# An antibody Fv against a PqqD family protein

Target, a PqqD family protein from Gammaproteobacteria: MDKTQYFYRTAIFTRKDNQVSLVDIEKPDDTTPMEDWMAIVVSLADGRHTVNELIAYMGSQYRSAPQELEDTLHSVLERLQEGKIVQLSEQAVELPYYLAEPIESLDIEKAKKLIKEDGYIHH

Starting antibody Fv: VH: QVQLQQWGAGLLKPSETLSLTCAVYGGSFSKHPSSWIRQPPGKGLEWIGEILGPELINYNPSLKSRVTMSVDTSKNQFSLKVSSVTAADTAVYFCARGGGGSLPMAVWGKGTTVTVSS VL: QSVLTQPPSASGTPGQRVSISCSGSSSNIGSSSVWWYQQLPGTAPKLLIFGDNKRPSGVPDRFSGSKSGTSASLAISGLRSEDEADYYCAANDRYLIMTVFGTGTKVTVL

Predicted starting complex, target first:
């Protein structure tokens, strides 16, 4: 994995009750909370940060670096890419409105309109 | 060549805790997801969960309240516990390990038959 | 729980082509790649297809996969008696954060 790449969200998410979940905007109450490291990566995936910066951030969250930190983050990013939840780019990415903030911060009708106009296949 | 060996008690009474262990040989333990899958007699495959790292485990939401998975990196082993078992937990339990990229479950253990008596 | 739908059985004579469908939703097949397993009687599943249509080393080219929308298909051309097995599709479900399997298809060689 090229750690100089930027990571960015490609899925709509919620942040409520200190939990992060992906959301189908047409079924917003049917959510499954993500585990802590996945939730952190999705929350940070604003398209403005590199994988190197993610590694540094995750390392700073502990008094001593977690065992296998980089290998774990590599696996998380691969799993998120497989689900089209996060993608990698050689350049910084500006997120569309409906991906930039948690769904609770969005005007839902505006979000649905932009999703349709952009041809965002899902969610 | 990666190989998996699995073991654990195969006969349980209702309400007991199922405990299984899987050891990884012939490959880097930390680079790929490790998974547990079960198959009731004559039925299909059910995913139990995956370990992406020592502190990061995704569980099947329908089983999460009864299931605990863990890893011992010093031994290249990962484990499954299922609490409060019933006859519905009778199955062959497989451990599996991912290949490169986004591909979980490329290599499978032989399976452990677990029977929960009625 | 969320599952992918497959026909329960399929059959053919040696040399024929057999296709197995796998029907899912936008949350799984529509969002992620599909892979396939072959399970011979009494054995663990073995990876047959990954990335929708790619074969691991050692899998004959008579096995092929395809995907369209929320559905996928496995085709076995030149059917042989050793192909008699159960076949499962699989995909990750992005909302449940889990792998979902197909219901399984028993292939019989007549």
């Amino acid at each position: 994995m090229d750690k100089t790449q930027y990571f960015y969200r490609t899925a709509i998410f919620t942040r409520k009750d200190n939990q992060v979940s992906l959301v189908d905007i047409e079924k917003p109450d049917d959510t499954t909370p993500m585990e802590d490291w996945m939730a952190i990566v999705v929350s940070l995936a604003d398209g403005r940060h590199t994988v190197n910066e993610l590694i540094a951030y995750m390392g700073s969250q502990y008094r001593s670096a977690p065992q296998e930190l980089e290998d774990t983050l590599h696996s998380v990013l691969e799993r998120l890419q497989e689900g089209k939840i996060v993608q990698l780019s050689e350049q910084a990415v500006e997120l569309p409105y409906y991906l930039a903030e948690p769904i609770e911060s969005l005007d839902i009708e505006k979000a649905k309109k932009l999703i349709k106009e952009d041809g965002y296949i899902h969610h | 060549q990666v190989q998996l060996q699995q073991w654990g008690a195969g006969l349980l009474k209702p309400s007991e805790t199922l405990s299984l262990t899987c050891a990884v040989y012939g490959g880097s333990f930390s680079k790929h997801p490790s998974s547990w899958i079960r198959q009731p007699p004559g039925k299909g495959l059910e995913w139990i969960g995956e370990i992406l790292g020592p502190e990061l485990i995704n569980y099947n939401p329908s089983l999460k309240s009864r299931v605990t998975m863990s890893v011992d990196t010093s031994k290249n082993q990962f484990s499954l516990k299922v609490s409060s078992v019933t006859a519905a937990d009778t199955a062959v339990y497989f451990c599996a390990r991912g290949g490169g990229g986004s591909l979980p479950m490329a290599v499978w253990g032989k399976g452990t038959t677990v029977t929960v008596s009625s | 729980q969320s599952v992918l739908t497959q026909p329960p059985s399929a059959s053919g004579t040696p040399g024929q082509r057999v296709s197995i469908s796998c029907s899912g939703s936008s949350s799984n097949i529509g969002s992620s790649s599909v892979w396939w397993y072959q399970q011979l009687p009494g054995t663990a599943p073995k990876l047959l297809i990954f990335g929708d249509n790619k074969r691991p080393s050692g899998v004959p080219d008579r096995f092929s996969g395809s995907k369209s929308g929320t559905s996928a298909s496995l085709a076995i051309s030149g059917l042989r008696s050793e192909d008699e097995a159960d076949y499962y599709c699989a995909a990750n479900d992005r909302y449940l954060i889990m792998t979902v399997f197909g219901t399984g298809t028993k292939v019989t060689v007549l």

The site is largely helical, with loops around it. In the starting design, the heavy chain's CDR-H2 lies against target Trp37, Thr72, Ser75 and Val76, and heavy Glu50 forms a salt bridge with target Arg79. The light chain's CDR-L3 covers target Leu22, Val23, Met38 and Ile85, while CDR-L1 hydrogen-bonds to target Glu82.

Every structure and outcome here comes from computation, with no affinity measured. Binder residues are marked heavy or light and numbered sequentially along each chain. Each trial is compared with the current lead, the best design up to that point.

## CDR-H2 and the helical face

Q: What happens when the starting design receives heavy Leu52→Phe in CDR-H2?

A: The variant is predicted to bind far more weakly, and leucine stays. Heavy Leu52 rests against target Ser75 and Val76. With phenylalanine, this Fv cannot be placed reliably on the target, so there are no new contacts to explain the loss.

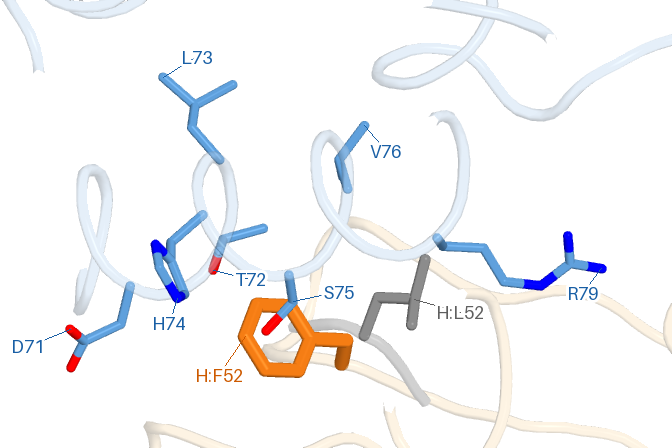
Heavy Leu52→Phe is overlaid on the earlier pose near target Ser75, Val76 and Arg79, with the old side chain gray, the new one orange and target residues blue. Only one of the repeated predictions is pictured each time, with dashes for its possible hydrogen bonds; a bond that most other predictions lack is treated as absent in the text.

Q: How does the neighboring replacement, heavy Gly53→Leu, fare?

A: It is computed to be highly unfavorable and is dropped. The glycine only grazes target Thr72, and the leucine variant has no dependable modelled position. The loop may need glycine's small size or its unusual backbone freedom.

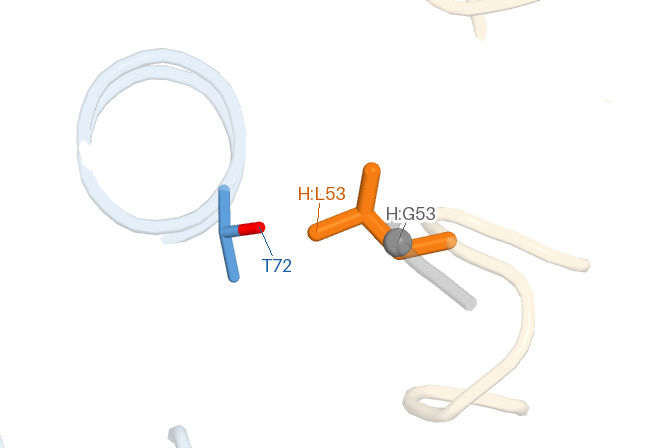
Heavy Gly53→Leu is shown beside target Thr72.

## The loops around the helices

Q: What does light Ser26→Thr do in CDR-L1?

A: Predicted binding is about the same, so the current lead keeps serine. Serine lies against target His122 and hydrogen-bonds to it, whereas threonine merely brushes target His123. That bond to the target's tail therefore seems to contribute little.

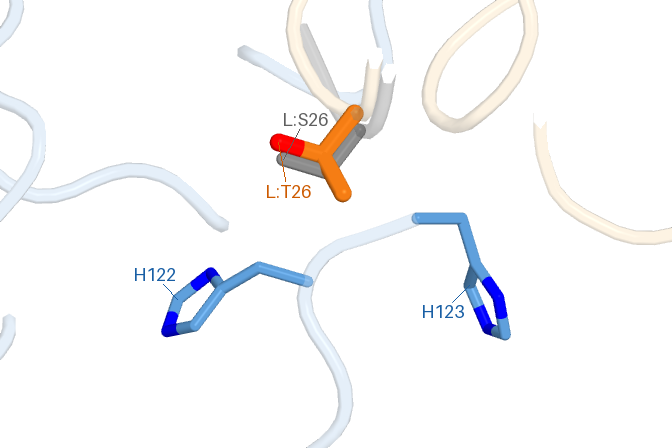
Light Ser26→Thr is shown with target His122 and His123.

Q: What is the effect of light Tyr95→Ser in CDR-L3?

A: Much weaker binding is predicted, and tyrosine is retained. Its ring lies across target Leu22, Val23 and Asp24, while the serine variant yields no trustworthy complex. Serine is probably too small and polar to cover this partly hydrophobic patch.

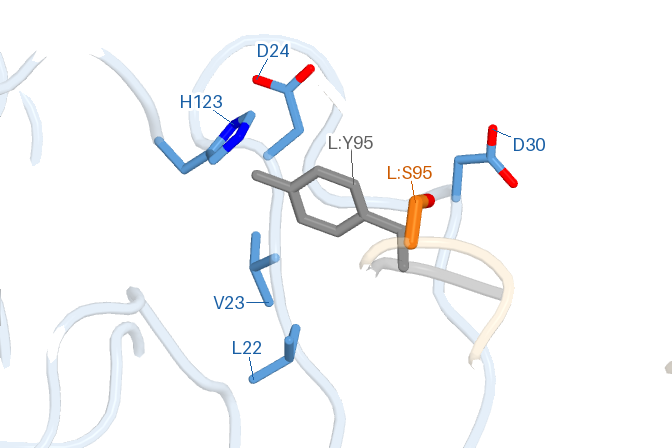
Light Tyr95→Ser is overlaid on the earlier pose beside target Leu22, Val23 and Asp24.

Q: How does heavy Asn58→His in CDR-H2 compare with the current lead?

A: The replacement is computed to be unfavorable and is not kept. Asparagine makes only glancing contact with target Glu35 and Met38. Histidine presses against both, and light Asn92 gains a hydrogen bond to target Glu82. These added contacts do not explain the decline.

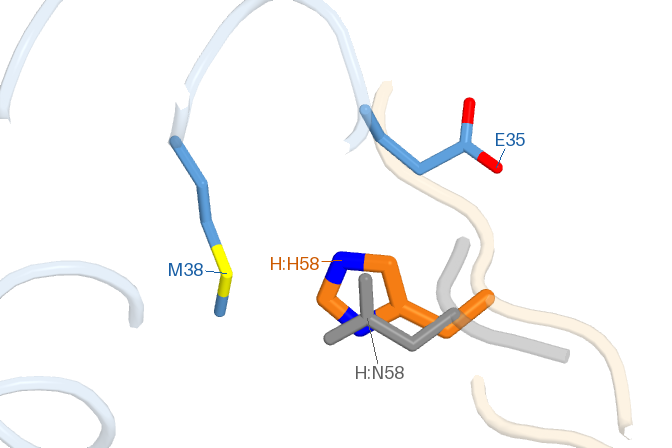
Heavy Asn58→His appears with target Glu35 and Met38.

Q: What about light Tyr95→Asp?

A: This variant is predicted to bind far more weakly, leaving the current lead unchanged. No reliable arrangement replaces the tyrosine's contacts with target Leu22, Val23 and Asp24. Like serine, aspartate offers little nonpolar surface, and its charge may also be repelled by target Asp24.

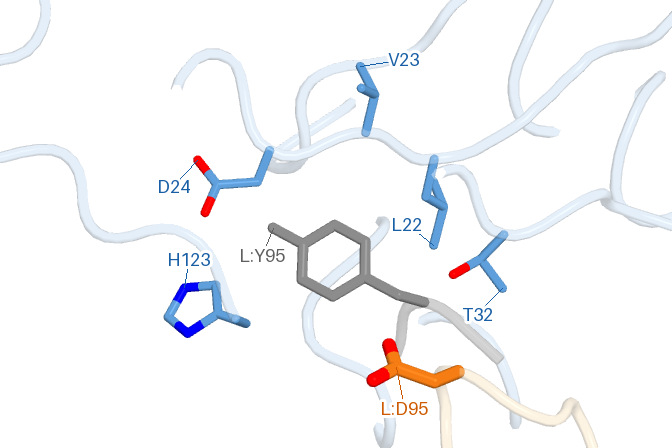
Light Tyr95→Asp appears with target Leu22, Val23 and Asp24.

## Along the helix bearing target Thr72 and Arg79

Q: What follows from light Asn92→Tyr in CDR-L3?

A: The variant is predicted to bind more tightly and becomes the current lead. Asparagine rests on target Arg79, and tyrosine extends that contact to target Glu82 and Gly83. Light Ile97 also picks up target Met34. Arginine and glutamate have hydrocarbon stems beneath their charged tips, which a larger, less polar side chain may cover better.

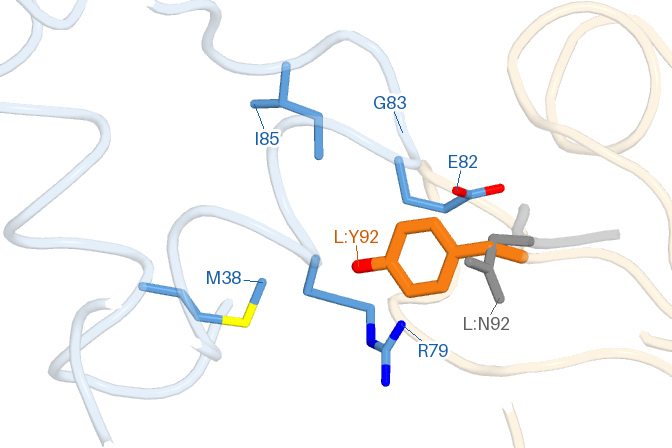
Light Asn92→Tyr is shown with target Arg79, Glu82 and Gly83.

Q: With light Tyr92 in place, how does heavy Gly53→Leu fare?

A: It is again computed to be highly unfavorable, and glycine stays. The faint contact with target Thr72 gives way to a complex that cannot be modelled with confidence. The repeated result suggests a local constraint on space or loop shape.

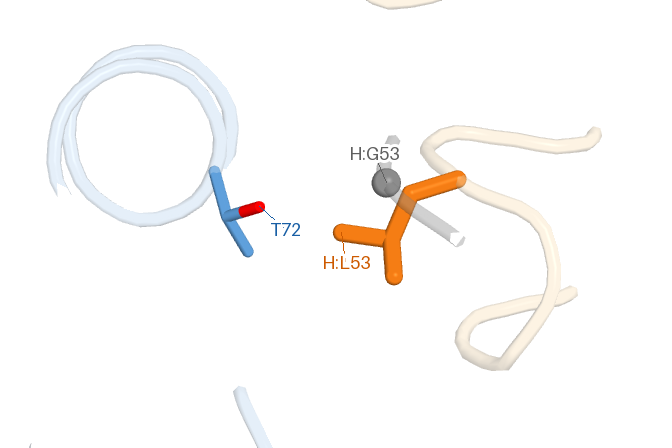
Heavy Gly53→Leu is drawn next to target Thr72.

Q: What does light Tyr92→Leu do?

A: Tighter binding is predicted, and leucine is carried forward. It keeps target Arg79 and Glu82 but gives up target Gly83. Elsewhere, light Ser32 gains a hydrogen bond to the backbone of target Glu82 and light Leu96 meets target Thr32, while light Arg94 leaves target Leu22. A wholly nonpolar side chain may suit this position and help the nearby loops settle.

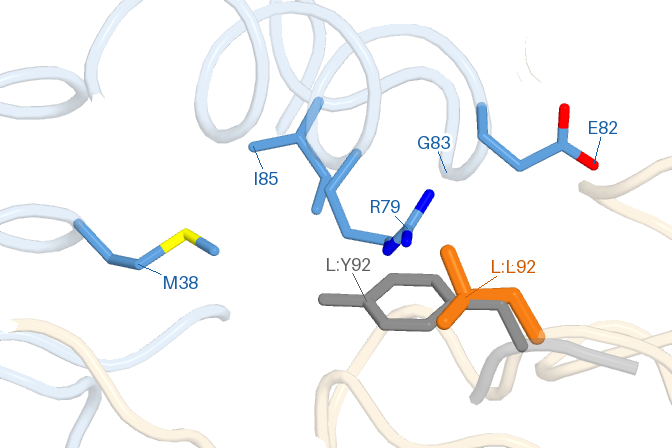
Light Tyr92→Leu appears with target Arg79, Glu82 and Gly83.

Q: How does CDR-H3 respond to heavy Ser102→Gly?

A: The replacement is computed to be roughly neutral, so serine remains. In the current lead, serine touches target Glu78 and hydrogen-bonds to it. Glycine bonds to the same residue through its backbone, which may make up for the missing side chain.

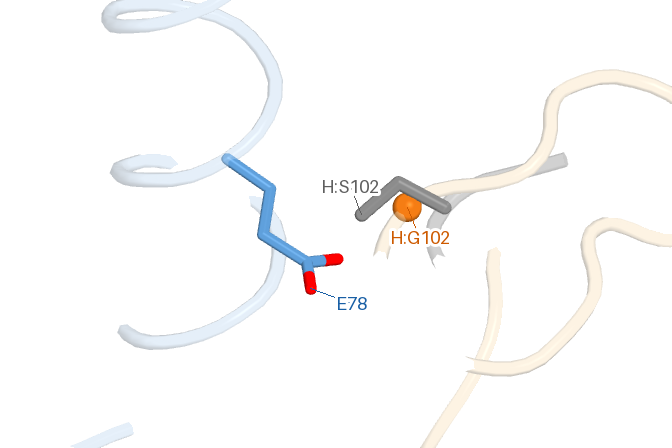
Heavy Ser102→Gly is shown beside target Glu78.

Q: What does heavy Leu52→Phe do in a design carrying light Leu92?

A: Here it is computed to be favorable, and the variant becomes the current lead. Phenylalanine keeps leucine's contacts with target Ser75 and Val76, reaches target Trp37 and Arg79, and makes a backbone hydrogen bond to target Thr72. Further backbone bonds link heavy Lys31 to target Ser75 and heavy Ile57 to target Trp37. Heavy Pro61 settles against target Thr32, while light Ile97 loses target Met34.

The broad ring plausibly fills the space between these helical residues more completely. The same replacement is highly unfavorable in the modelled starting design, which differs only at light position 92, so its effect depends on the other chain.

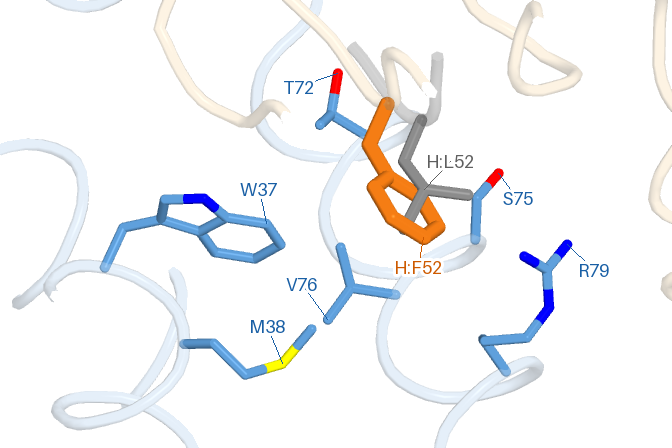
Heavy Leu52→Phe is shown among target Trp37, Thr72, Ser75, Val76 and Arg79.

Q: Further along CDR-H2, what comes of heavy Leu56→Asp?

A: The Fv is predicted to bind far more weakly, so leucine is kept. Leucine lies against target Trp37 and Thr72. Aspartate finds no consistent partner, and the Fv sits differently on the target. The likely cause is the loss of nonpolar contact, together with the cost of burying a charge beside tryptophan.

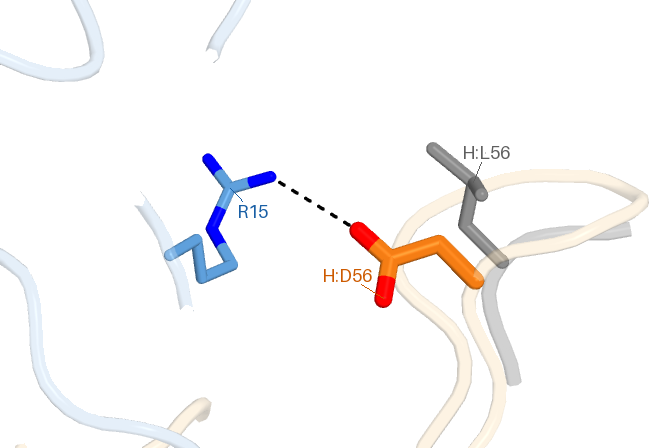
Heavy Leu56→Asp is shown with target Arg15, with the earlier binder overlaid on the variant's pose.

## The light chain's side of the interface

Q: How does light Ser26→Thr behave alongside heavy Phe52 and light Leu92?

A: It leaves predicted binding essentially unchanged and is not adopted. Both serine and threonine only skim target His122, consistent with a peripheral position that accepts either small hydroxyl side chain.

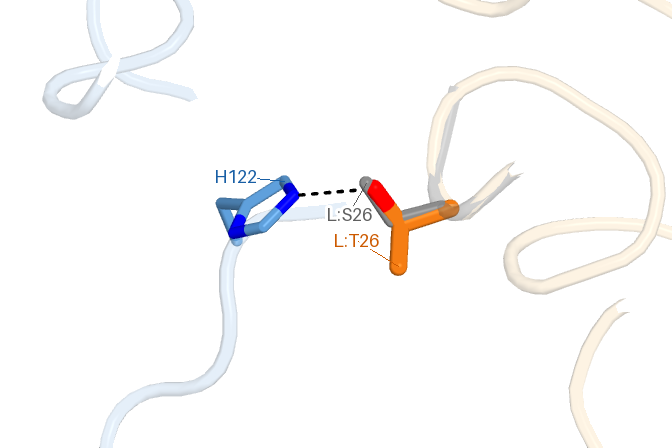
Light Ser26→Thr is drawn beside target His122.

Q: What is the result of light Leu92→Phe?

A: The two designs are predicted to bind about equally, and leucine stays. Phenylalanine holds on to target Arg79 and trades target Glu82 for Gly83. Heavy Glu55 gains a hydrogen bond to the backbone of target Arg63, and heavy Leu56 reaches target Tyr62, but light Ile97 loses target Leu22, Leu80 and Ile85. These gains and losses may cancel.

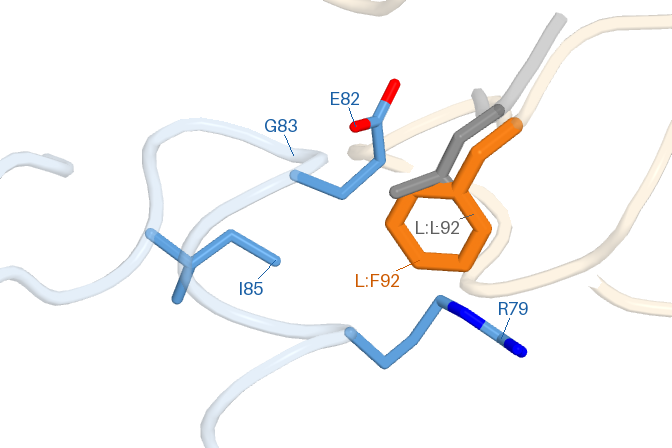
Light Leu92→Phe appears with target Arg79, Glu82, Gly83 and Ile85.

Q: What happens with light Tyr95→Leu?

A: Little changes in computed binding, so the current lead keeps tyrosine. Leucine still covers target Leu22 and Val23, though not Asp24. Light Ser31 and Arg94 gain contact with target His123, and heavy Glu55 bonds to the backbone of target Arg63, while light Ile97 loses target Leu80 and Ile85. Set beside the serine and aspartate trials on the starting design, this suggests that nonpolar bulk matters more than the ring or its hydroxyl.

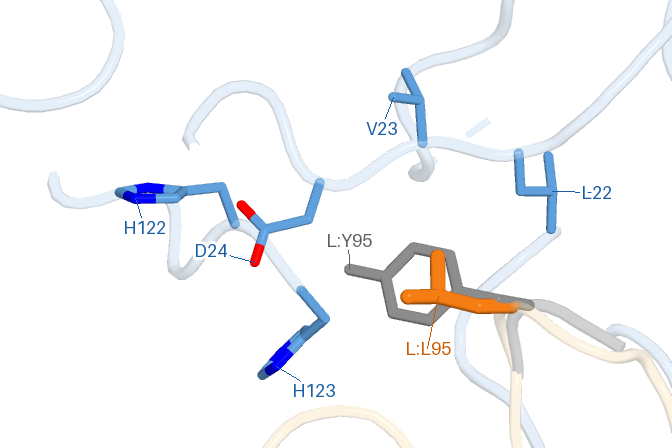
Light Tyr95→Leu is shown with target Leu22, Val23, Asp24 and His123.

Q: How does light Ile97→Asn, also in CDR-L3, turn out?

A: It is computed to be strongly unfavorable, and isoleucine is retained. Isoleucine sits among target Leu22, Met38, Leu80 and Ile85, whereas the asparagine variant has no convincing bound structure. An amide of similar size would probably shed water here without finding good hydrogen-bond partners.

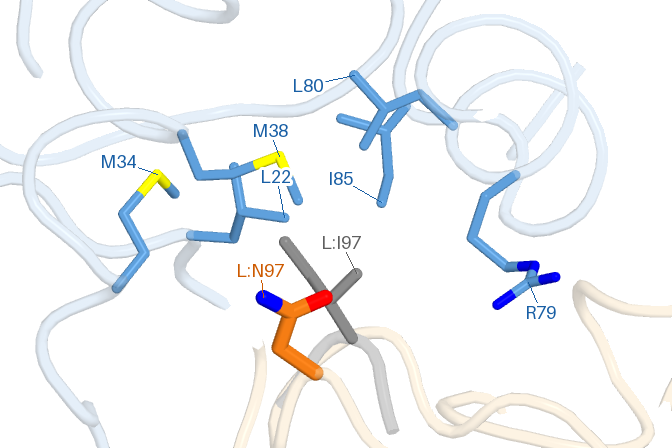
Light Ile97→Asn is overlaid on the earlier pose among target Leu22, Met38, Leu80 and Ile85.

## The whole interface

The best design overall carries heavy Leu52→Phe/light Asn92→Leu. It is predicted to bind far more tightly than the starting design, and its interface is modelled with confidence.

Its sequence: VH: QVQLQQWGAGLLKPSETLSLTCAVYGGSFSKHPSSWIRQPPGKGLEWIGEIFGPELINYNPSLKSRVTMSVDTSKNQFSLKVSSVTAADTAVYFCARGGGGSLPMAVWGKGTTVTVSS VL: QSVLTQPPSASGTPGQRVSISCSGSSSNIGSSSVWWYQQLPGTAPKLLIFGDNKRPSGVPDRFSGSKSGTSASLAISGLRSEDEADYYCAALDRYLIMTVFGTGTKVTVL

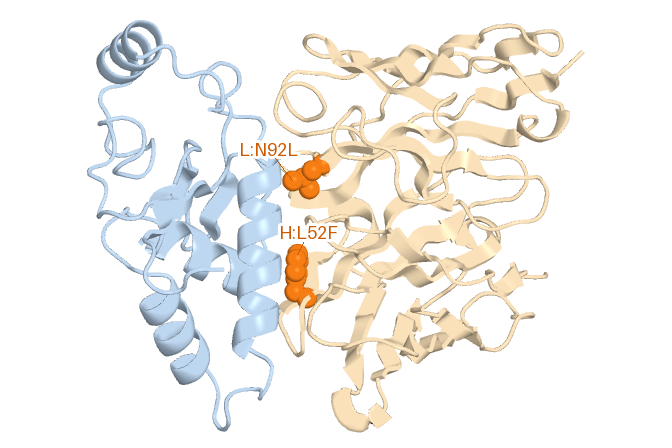
The whole final complex shows the target in pale blue and the binder in pale orange, with heavy Phe52 and light Leu92 as orange spheres.

The predictions favor an interface carried by nonpolar side chains in CDR-H2 and CDR-L3. On the light chain, that means leucine or phenylalanine at 92 against target Arg79, tyrosine or leucine at 95 over target Leu22 and Val23, and isoleucine at 97 in the hydrophobic cluster around target Met38. On the heavy chain, it means glycine at 53, leucine at 56 against target Trp37, and phenylalanine at 52 when paired with light Leu92.

Polar contacts accompany this core, although no trial tests them directly: heavy Glu50 and Lys64 form salt bridges with target Arg79 and Glu35, respectively, and light Arg94 bonds to the target's backbone. Light position 26 tolerates threonine, and heavy position 102 tolerates glycine.

The predictions disfavor small polar or charged residues at heavy 56, light 95 and light 97, as well as leucine at heavy 53, histidine at heavy 58, and heavy Phe52 combined with light Asn92.